# Designing a minibinder against an Oceanihabitans sediminis transferase-domain protein

Target sequence: MQSLKPIKLPKDEFWADPFLFPYKGEAYVFFEIYSYKTKLGKISCGRIQNNEIVEVQDILDFDYHLSYPFIFEEDDSIFMIPETSDNNQVEIYKCESFPNKWSLYATAFEGEKIVDTSYYKDENGQRWLFLNKAFGEHSSNLYIYKIDSLKLNKIETHKKNPVIIDTRLAKMQVRFSI

Starting 66-residue binder: GKYLFIYKIKEPDGSIEIEIEIDKETGKVDIDVNVEAESPKTFRRYLKKIQRIITETLNYFNRYFS

Structure prediction before any mutation:
């Protein structure tokens, strides 16, 4: 877990899920701002200067909850996969103008409540999604998928999905490979 | 070579142990997760931590050890 220096927050909000992103020599952080008034999270961005977050601005602010702004660069383009469970799909956004201009690039898992999606491209060029699906009222399980591209045209399930199961037991041990 | 990353986290309401073994020559990644959680709420919170640890470790490895 990356740590941030404590900062003074507005009273009606909390900030969560920071993701660091270096850009043109500066350190940016993308994070959720949750409003107790609207009961929704939005994605915001700030620049890290002297262990503080400065120049905070809103990045994505919709009528559904946003969190977990997984940001990454691939092939000279910048992408973000925010958690969009409230919109019942996975949504990948592509940056049009850093840091505040983004457009919807791809969707997948339509009709499913997916939380906390992460992305990894391995040394062999194989692309992987890590995500969690709601399982019952009180748990979610970790799933891993192979994908052909960030357009999400072909999605292949991992043989051992769900690779981690919330058993509601006090103990769990699981092993898997990718 | 093979690289091994071990994370041990102890909290008042549970613990997490994660071992990630990466074979750079084959690209194979083996992951072993052990969780003890006082409650289902703790377990769900741990699932998020586990995912972040795994994906951040893999992306860190890819960036700096490739």
């Amino acid at each position: 877990m990356q740590s941030l220096k404590p900062i003074k927050l507005p009273k009606d909000e909390f900030w969560a899920d920071p993701f660091l992103f270096p850009y043109k020599g500066e350190a940016y952080v993308f994070f959720e701002i949750y409003s107790y008034k609207t009961k929704l999270g939005k994605i915001s961005c700030g620049r890290i200067q002297n262990n503080e977050i400065v120049e905070v601005q809103d990045i994505l602010d919709f009528d559904y909850h946003l969190s977990y702004p997984f940001i990454f660069e691939e092939d000279d383009s910048i992408f973000m996969i925010p958690e969009t469970s409230d919109n019942n799909q996975v949504e990948i956004y592509k940056c049009e103008s850093f840091p505040n201009k983004w457009s919807l690039y791809a969707t997948a898992f339509e009709g499913e409540k997916i939380v906390d999606t992460s992305y990894y491209k391995d040394e062999n060029g194989q692309r992987w999604l890590f995500l969690n699906k709601a399982f019952g009222e009180h748990s979610s399980n970790l799933y891993i998928y192979k994908i052909d591209s960030l357009k999400l045209n072909k999605i292949e399930t991992h043989k051992k999905n769900p690779v981690i199961i919330d058993t509601r037991l006090a103990k769990m041990q699981v092993r898997f490979s990718i | 070579g093979k690289y091994l990353f071990i994370y041990k986290i102890k909290e008042p309401d549970g613990s997490i142990e994660i071992e990630i073994e990466i074979d750079k020559e084959t690209g194979k990644v083996d992951i072993d997760v052990n969780v003890e959680a006082e409650s289902p709420k703790t377990f769900r919170r741990y699932l998020k931590k586990i995912q972040r640890i795994i994906t951040e470790t893999l992306n860190y490895f890819n960036r700096y050890f490739s």

The target sequence came from a glucosamine inositolphosphorylceramide transferase 1 N-terminal domain-containing protein of Oceanihabitans sediminis. The binder's third strand paired with the target strand running from Met172 to Ile178. Its helix lay across target Tyr120, Phe130, Leu142 and Ile164, near the acidic Asp17 and Asp116. Every structure and outcome here was computed, and none was measured in an assay. All mutations were in the binder.

## The paired strand

Binding with Val35→Met was predicted to improve. Both side chains packed against target Met172, and the backbone hydrogen bond to it stayed, while binder Val33 lost contact with target Val174. Flexible methionine may have fitted this hydrophobic spot better, though the contacts did not explain the gain. This mutant became the running best.

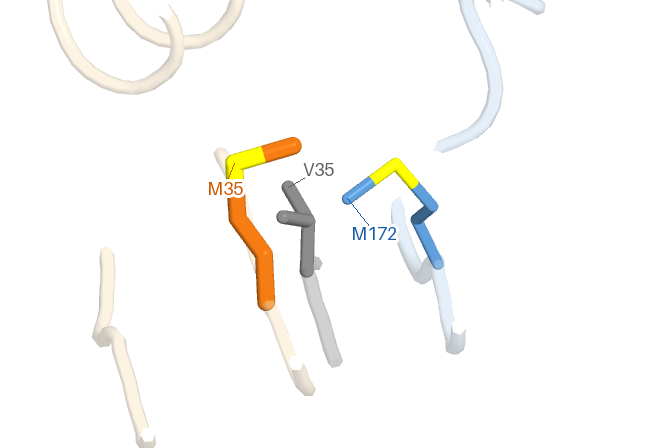
Val35→Met beside target Met172, with the old side chain in gray, the new one in orange and the target's residues in blue. Here and below, any dashes link polar atoms that lie close in one sampled model; the text follows the consensus of the predictions, so the two can differ.

The modelled interaction of the Lys28→Ser/Val33→Trp mutant lost much strength against the running best, and no reliable pose emerged. Lys28 had only grazed the target, whereas Val33 had paired with the backbone of target Val174. A bulky indole there could have pried the strands apart, but neither mutation was tested alone.

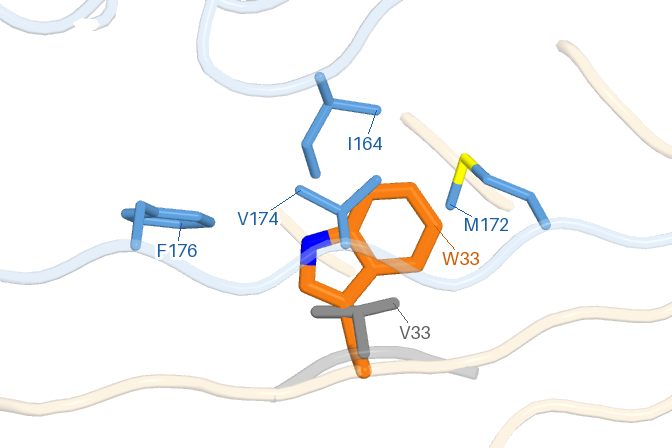
Val33→Trp laid onto the earlier pose, among target Ile164, Met172, Val174 and Phe176.

## The helix face and its surroundings

In silico, the affinity of Val29→Ala/Gln51→Val/Thr55→Ile improved over the running best. Gln51 had hydrogen-bonded to target Asp116, Ser118, Phe130 and Asn132; valine gave up those bonds and kept the packing on Phe130 and Leu142. Ile55 lay against target Tyr120 and Phe130, and Ala29 retained only the backbone bond to target Ile178. Nonpolar side chains plausibly suited this aromatic surface, and all three mutations were carried forward.

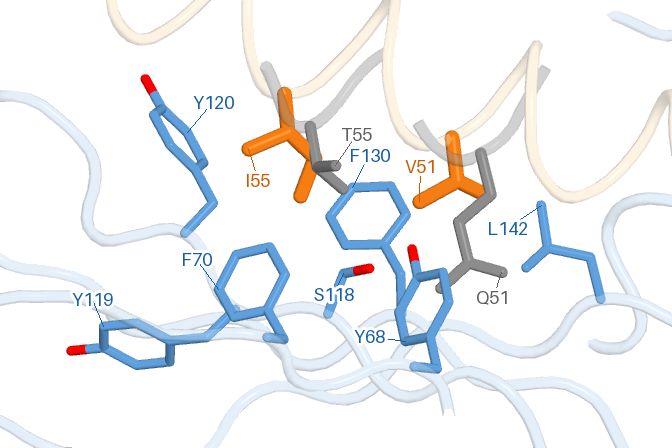
Gln51→Val and Thr55→Ile near target Ser118, Tyr120, Phe130 and Leu142.

Judged against the running best, the predicted hold of Asp32→Glu/Lys48→Arg was firmer. Glu32 preserved the hydrogen bond to target Gln173 and the salt bridge to Arg175. Lys48 had formed a salt bridge with target Asp17 alone, while arginine's broad guanidinium group bridged Asp116 as well. That was a plausible source of the gain, though it was not isolated. Both mutations were kept.

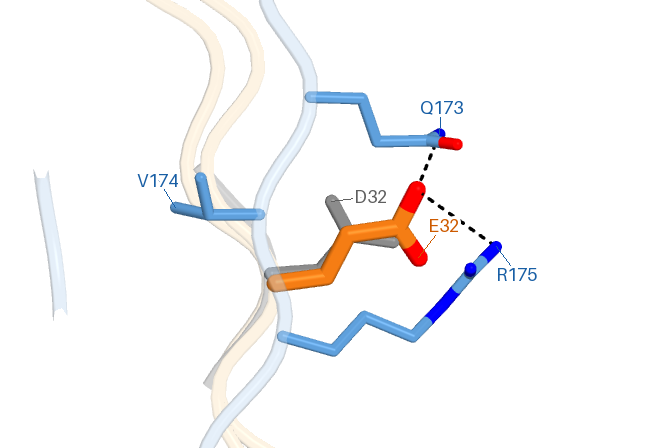
Asp32→Glu alongside target Gln173, Val174 and Arg175.

Computed binding with Tyr46→Phe held about level. Neither ring made lasting contact with the target, so the hydroxyl apparently mattered little. The running best stayed as it was.

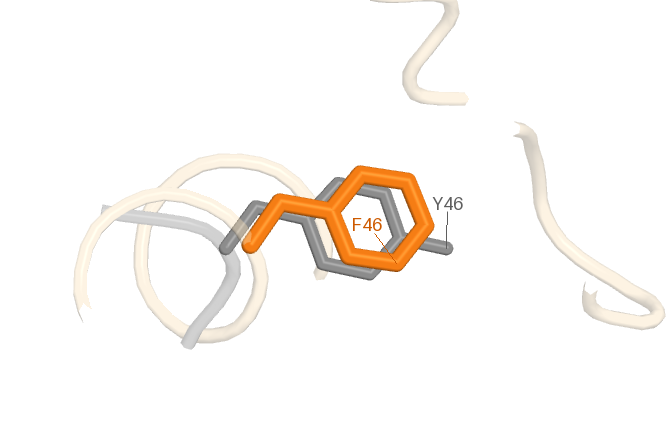
Tyr46→Phe, with no target residue close enough to be drawn.

## The patch around target Ile164 and Met172

The predicted interaction of the Met35→Ala/Phe43→Arg mutant lost strength against the running best. Phe43 had covered target Ile164, Ile165, Asp166 and Met172. Arginine instead formed a salt bridge with Asp166 and lay against Arg168, while Ala35 still touched Met172. The new charge pair apparently did not make up for the lost hydrophobic bulk.

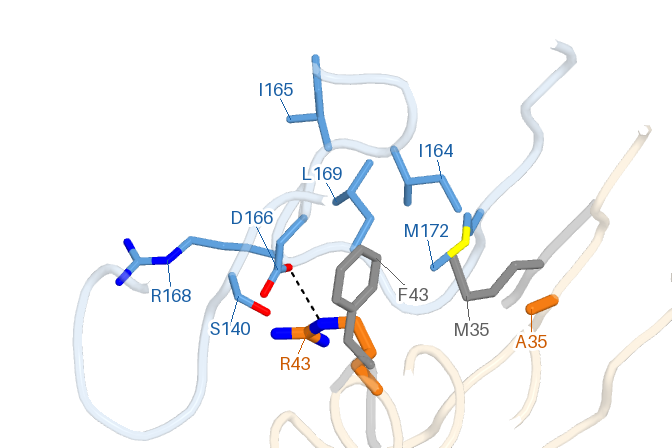
Phe43→Arg and Met35→Ala near target Ile164, Ile165, Asp166, Arg168 and Met172.

In silico, the affinity of Ile31→Ser/Met35→Ile/Phe43→Ile/Leu58→Tyr declined sharply relative to the running best. Ile43 reached only target Asp166, and Ser31 kept target Phe176 but lost Ile178. Positions 35 and 58 retained their partners. Thinner hydrophobic cover at both ends of the strand pairing was a likely cause.

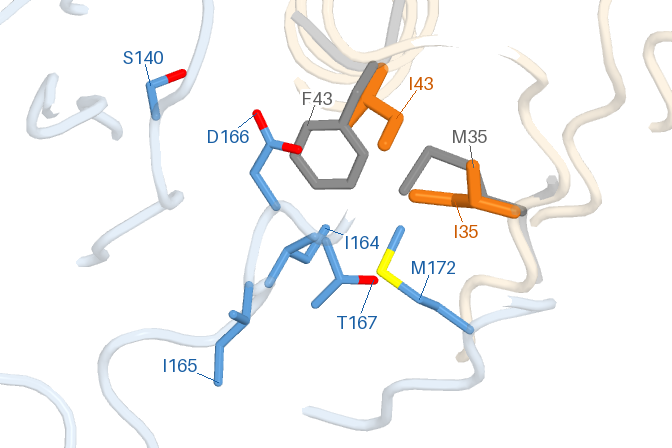
Phe43→Ile and Met35→Ile near target Ile164, Ile165, Asp166 and Met172.

## The helix center and the flanking strand

Against the running best, the modelled hold of Val51→Met was far looser. Valine had sat on target Phe130 and Leu142. Methionine kept Phe130, left Leu142 and extended toward Tyr68, Asp116 and Ser118. Because this was a lone mutation, it showed that touching more residues was not enough; the longer chain probably crowded a partly polar recess.

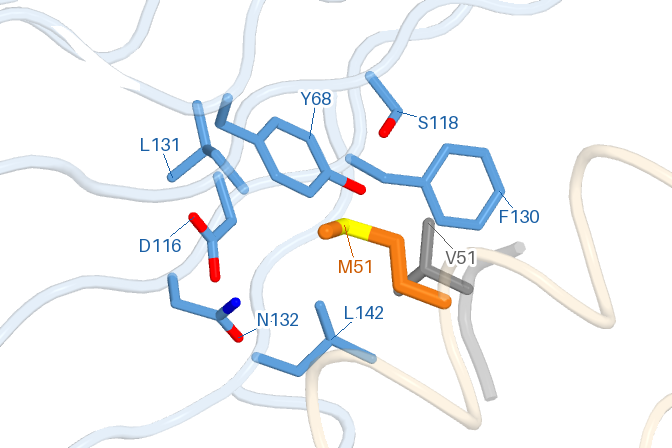
Val51→Met among target Tyr68, Asp116, Ser118, Phe130 and Leu142.

Binding with Ala29→Ile/Glu32→Trp/Met35→Glu was predicted to worsen. Ile29 added packing on target Tyr120 and Ile178. However, Trp32 lay on target Gln173 and Arg175 without the hydrogen bond or salt bridge, and Glu35 no longer packed on target Met172. The backbone pairing at 29 and 35 survived, which suggested that the side chains were mismatched to their neighbors.

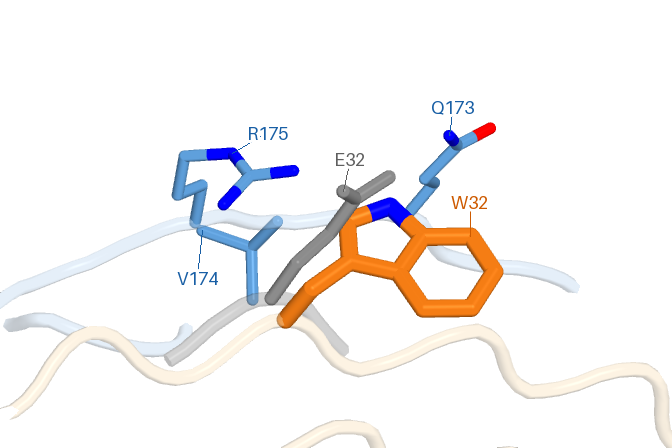
Glu32→Trp alongside target Gln173, Val174 and Arg175.

## The helix along target Asp116 and Phe130

The computed interaction of the Phe43→Ile/Arg48→Thr/Ile50→Val/Asn62→Asp mutant lost strength against the running best. Ile43 touched only target Met172. Thr48 hydrogen-bonded to target Asp116 but could form neither salt bridge, Val50 lost target Ile164, and Asp62 put a negative charge beside target Glu123. Any of these could have contributed.

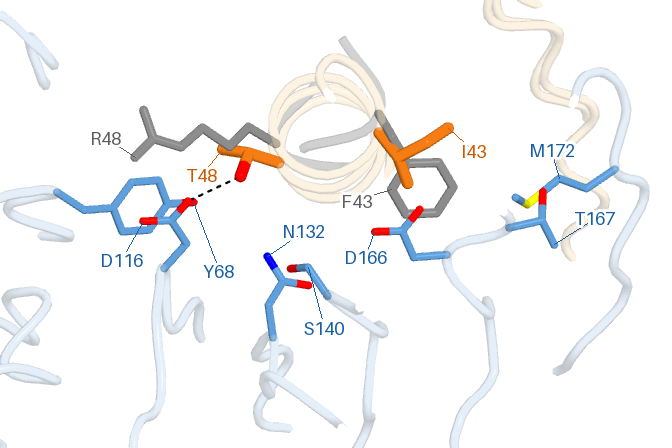
Phe43→Ile and Arg48→Thr with target Tyr68, Asp116, Asp166 and Met172.

In silico, the affinity of Pro40→Val/Arg44→Asn/Leu47→Arg/Ile54→Lys fell far below that of the running best, with no dependable placement on the target. Pro40 had rested on target His138 and Arg168, and Arg44 had bridged target Glu83 and Asp116. Leu47 had packed on target Ser140 and Ile164, and Ile54 on Phe130 and Phe176. Burying two positive charges while removing those salt bridges was probably too costly.

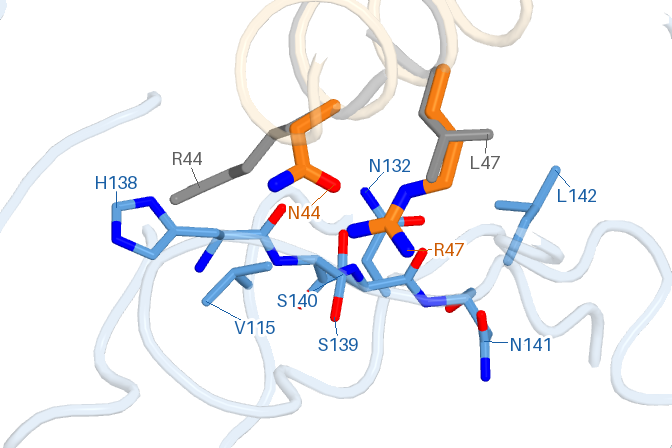
Leu47→Arg and Arg44→Asn laid onto the earlier pose, near target Val115, Asn132, His138, Ser140 and Leu142.

Judged against the running best, the expected hold of Gly27→Ala/Arg48→Ile/Val51→Leu was much looser, and its position on the target was uncertain. Gly27 had been peripheral. Isoleucine could not replace the salt bridges from Arg48 to target Asp17 and Asp116, and leucine may have crowded the space over target Phe130.

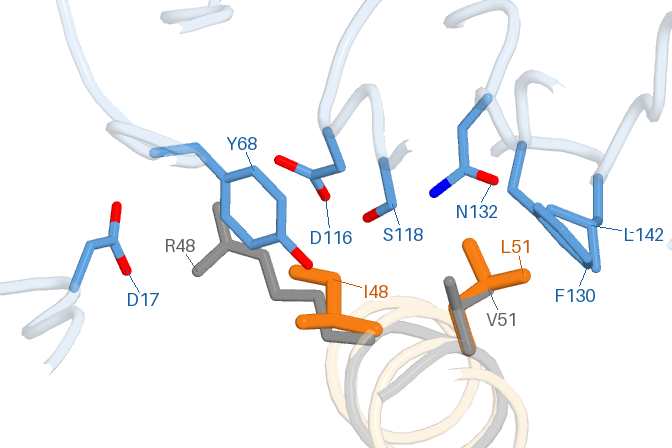
Arg48→Ile and Val51→Leu laid onto the earlier pose, near target Asp17, Asp116, Phe130 and Leu142.

Predicted binding with Met35→Val/Arg48→Lys/Val51→Gln worsened greatly. All three restored starting residues. Val35 still met target Met172, but Lys48 bridged only target Asp17. Gln51 regained hydrogen bonds to target Asp116, Ser118 and Asn132 while losing its packing on Phe130. Those bonds may not have repaid the cost of burying an amide.

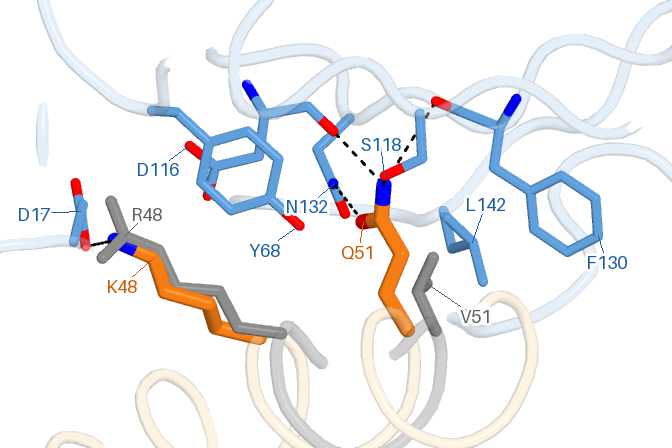
Val51→Gln and Arg48→Lys near target Asp17, Asp116, Ser118, Phe130 and Asn132.

The modelled interaction of the Glu32→Arg/Asn34→Arg/Arg48→Gly/Val51→Phe mutant was far weaker than that of the running best and yielded no trustworthy complex. The new arginines replaced partners of target Gln173 and would have brought positive charge near target Arg175. Gly48 removed the salt bridges and could have destabilized the helix, while Phe51 was probably too large for valine's place.

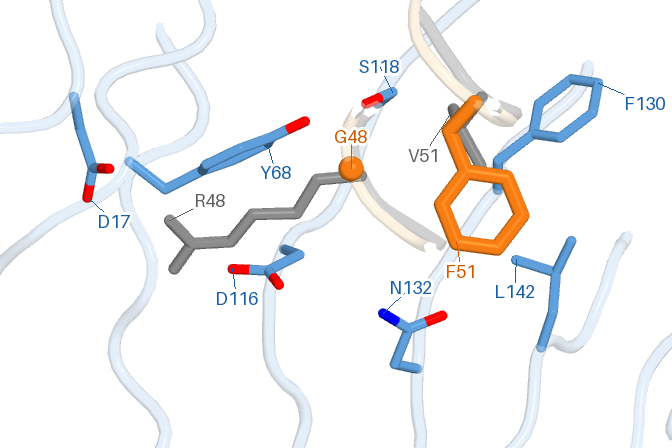
Val51→Phe and Arg48→Gly laid onto the earlier pose, near target Asp17, Tyr68, Asp116, Phe130 and Leu142.

## The rim and the helix near target Asn132

In silico, the affinity of Ile22→Val/Ala37→Pro/Tyr46→Phe/Phe61→Tyr improved over the running best. None of these positions had made a persistent target contact, and afterward Pro37 and Tyr61 only brushed target Ala170 and Glu123, respectively. Elsewhere, Met35 gained target Ile164 and Leu47 gained target Asn132. The benefit may have been indirect, perhaps from proline stiffening the strand's end, but the contacts did not settle it. All four mutations were carried forward.

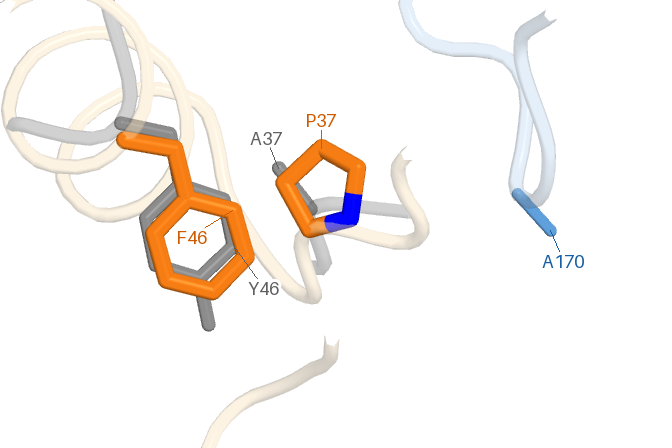
Ala37→Pro and Tyr46→Phe, with target Ala170.

Compared with the running best, the predicted hold of Gly27→Arg/Pro37→Tyr/Leu47→Gln was far looser. Gln47 traded packing on target Asn132, Leu142 and Ile164 for hydrogen bonds, and Tyr37 made new contacts around target Asp166 and Arg168. The pose shifted: Arg27 took over the backbone pairing with target Ile178, and Ala29 moved to Phe176. The added polar contacts apparently could not offset the slipped strand and lost packing.

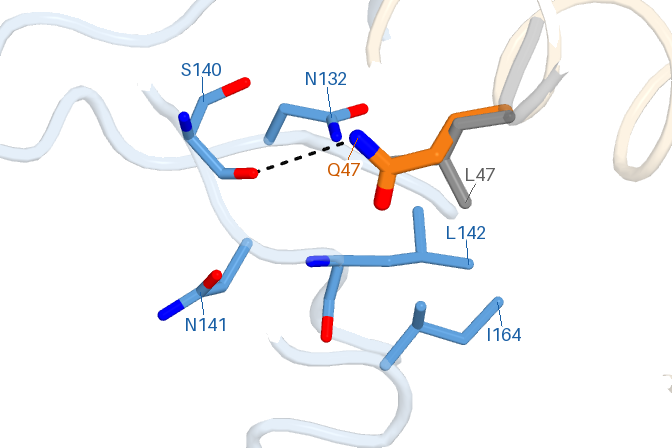
Leu47→Gln among target Asn132, Ser140, Leu142 and Ile164.

## What this target asks of a binder

The best design overall was the Ile22→Val/Ala37→Pro/Tyr46→Phe/Phe61→Tyr mutant, which also carried Val29→Ala, Asp32→Glu, Val35→Met, Lys48→Arg, Gln51→Val and Thr55→Ile. Its interface was modelled with confidence, and its predicted binding was far better than the starting binder's.

Final sequence: GKYLFIYKIKEPDGSIEIEIEVDKETGKADIEVNMEPESPKTFRRFLRKIVRIIIETLNYYNRYFS

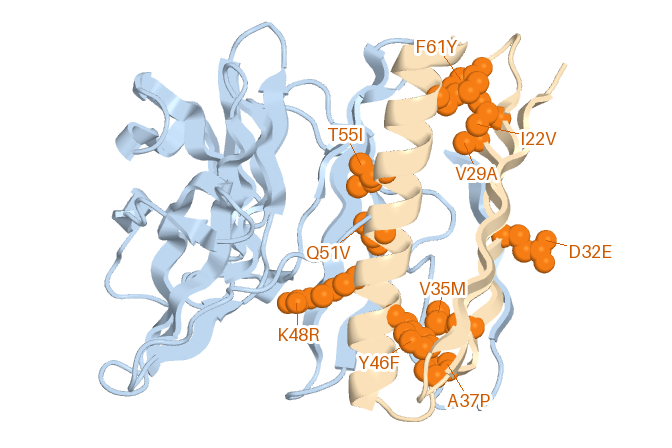
The whole final complex, with the target in pale blue, the binder in pale orange and the side chains that differ from the start as orange spheres.

The predictions favored a strand that paired binder positions 29, 31, 33 and 35 with target Ile178, Phe176, Val174 and Met172. Ile31, Val33 and Met35 supplied hydrophobic packing, while Glu32 met target Arg175 and, with Asn34, hydrogen-bonded to Gln173.

On the helix, they favored an aromatic Phe43 over target Ile164 and Met172, an aliphatic Leu47 on Leu142 and Ile164, and a compact Val51 with Ile54 and Ile55 on Phe130. Arg44 and Arg48 answered the target's acidic Glu83, Asp116 and Asp17.

The choices to avoid were longer side chains at 51, charged or polar ones at 43, 47 and 54, tryptophan at 33, and loss of the acid at 32 or the arginine at 48. Only Val35→Met, Tyr46→Phe and Val51→Met were tested alone, so the other preferences remained inferences from combined mutations. Overall, the predictions favored snug hydrophobic packing bordered by matched charges over extra hydrogen bonds gained at the expense of that packing.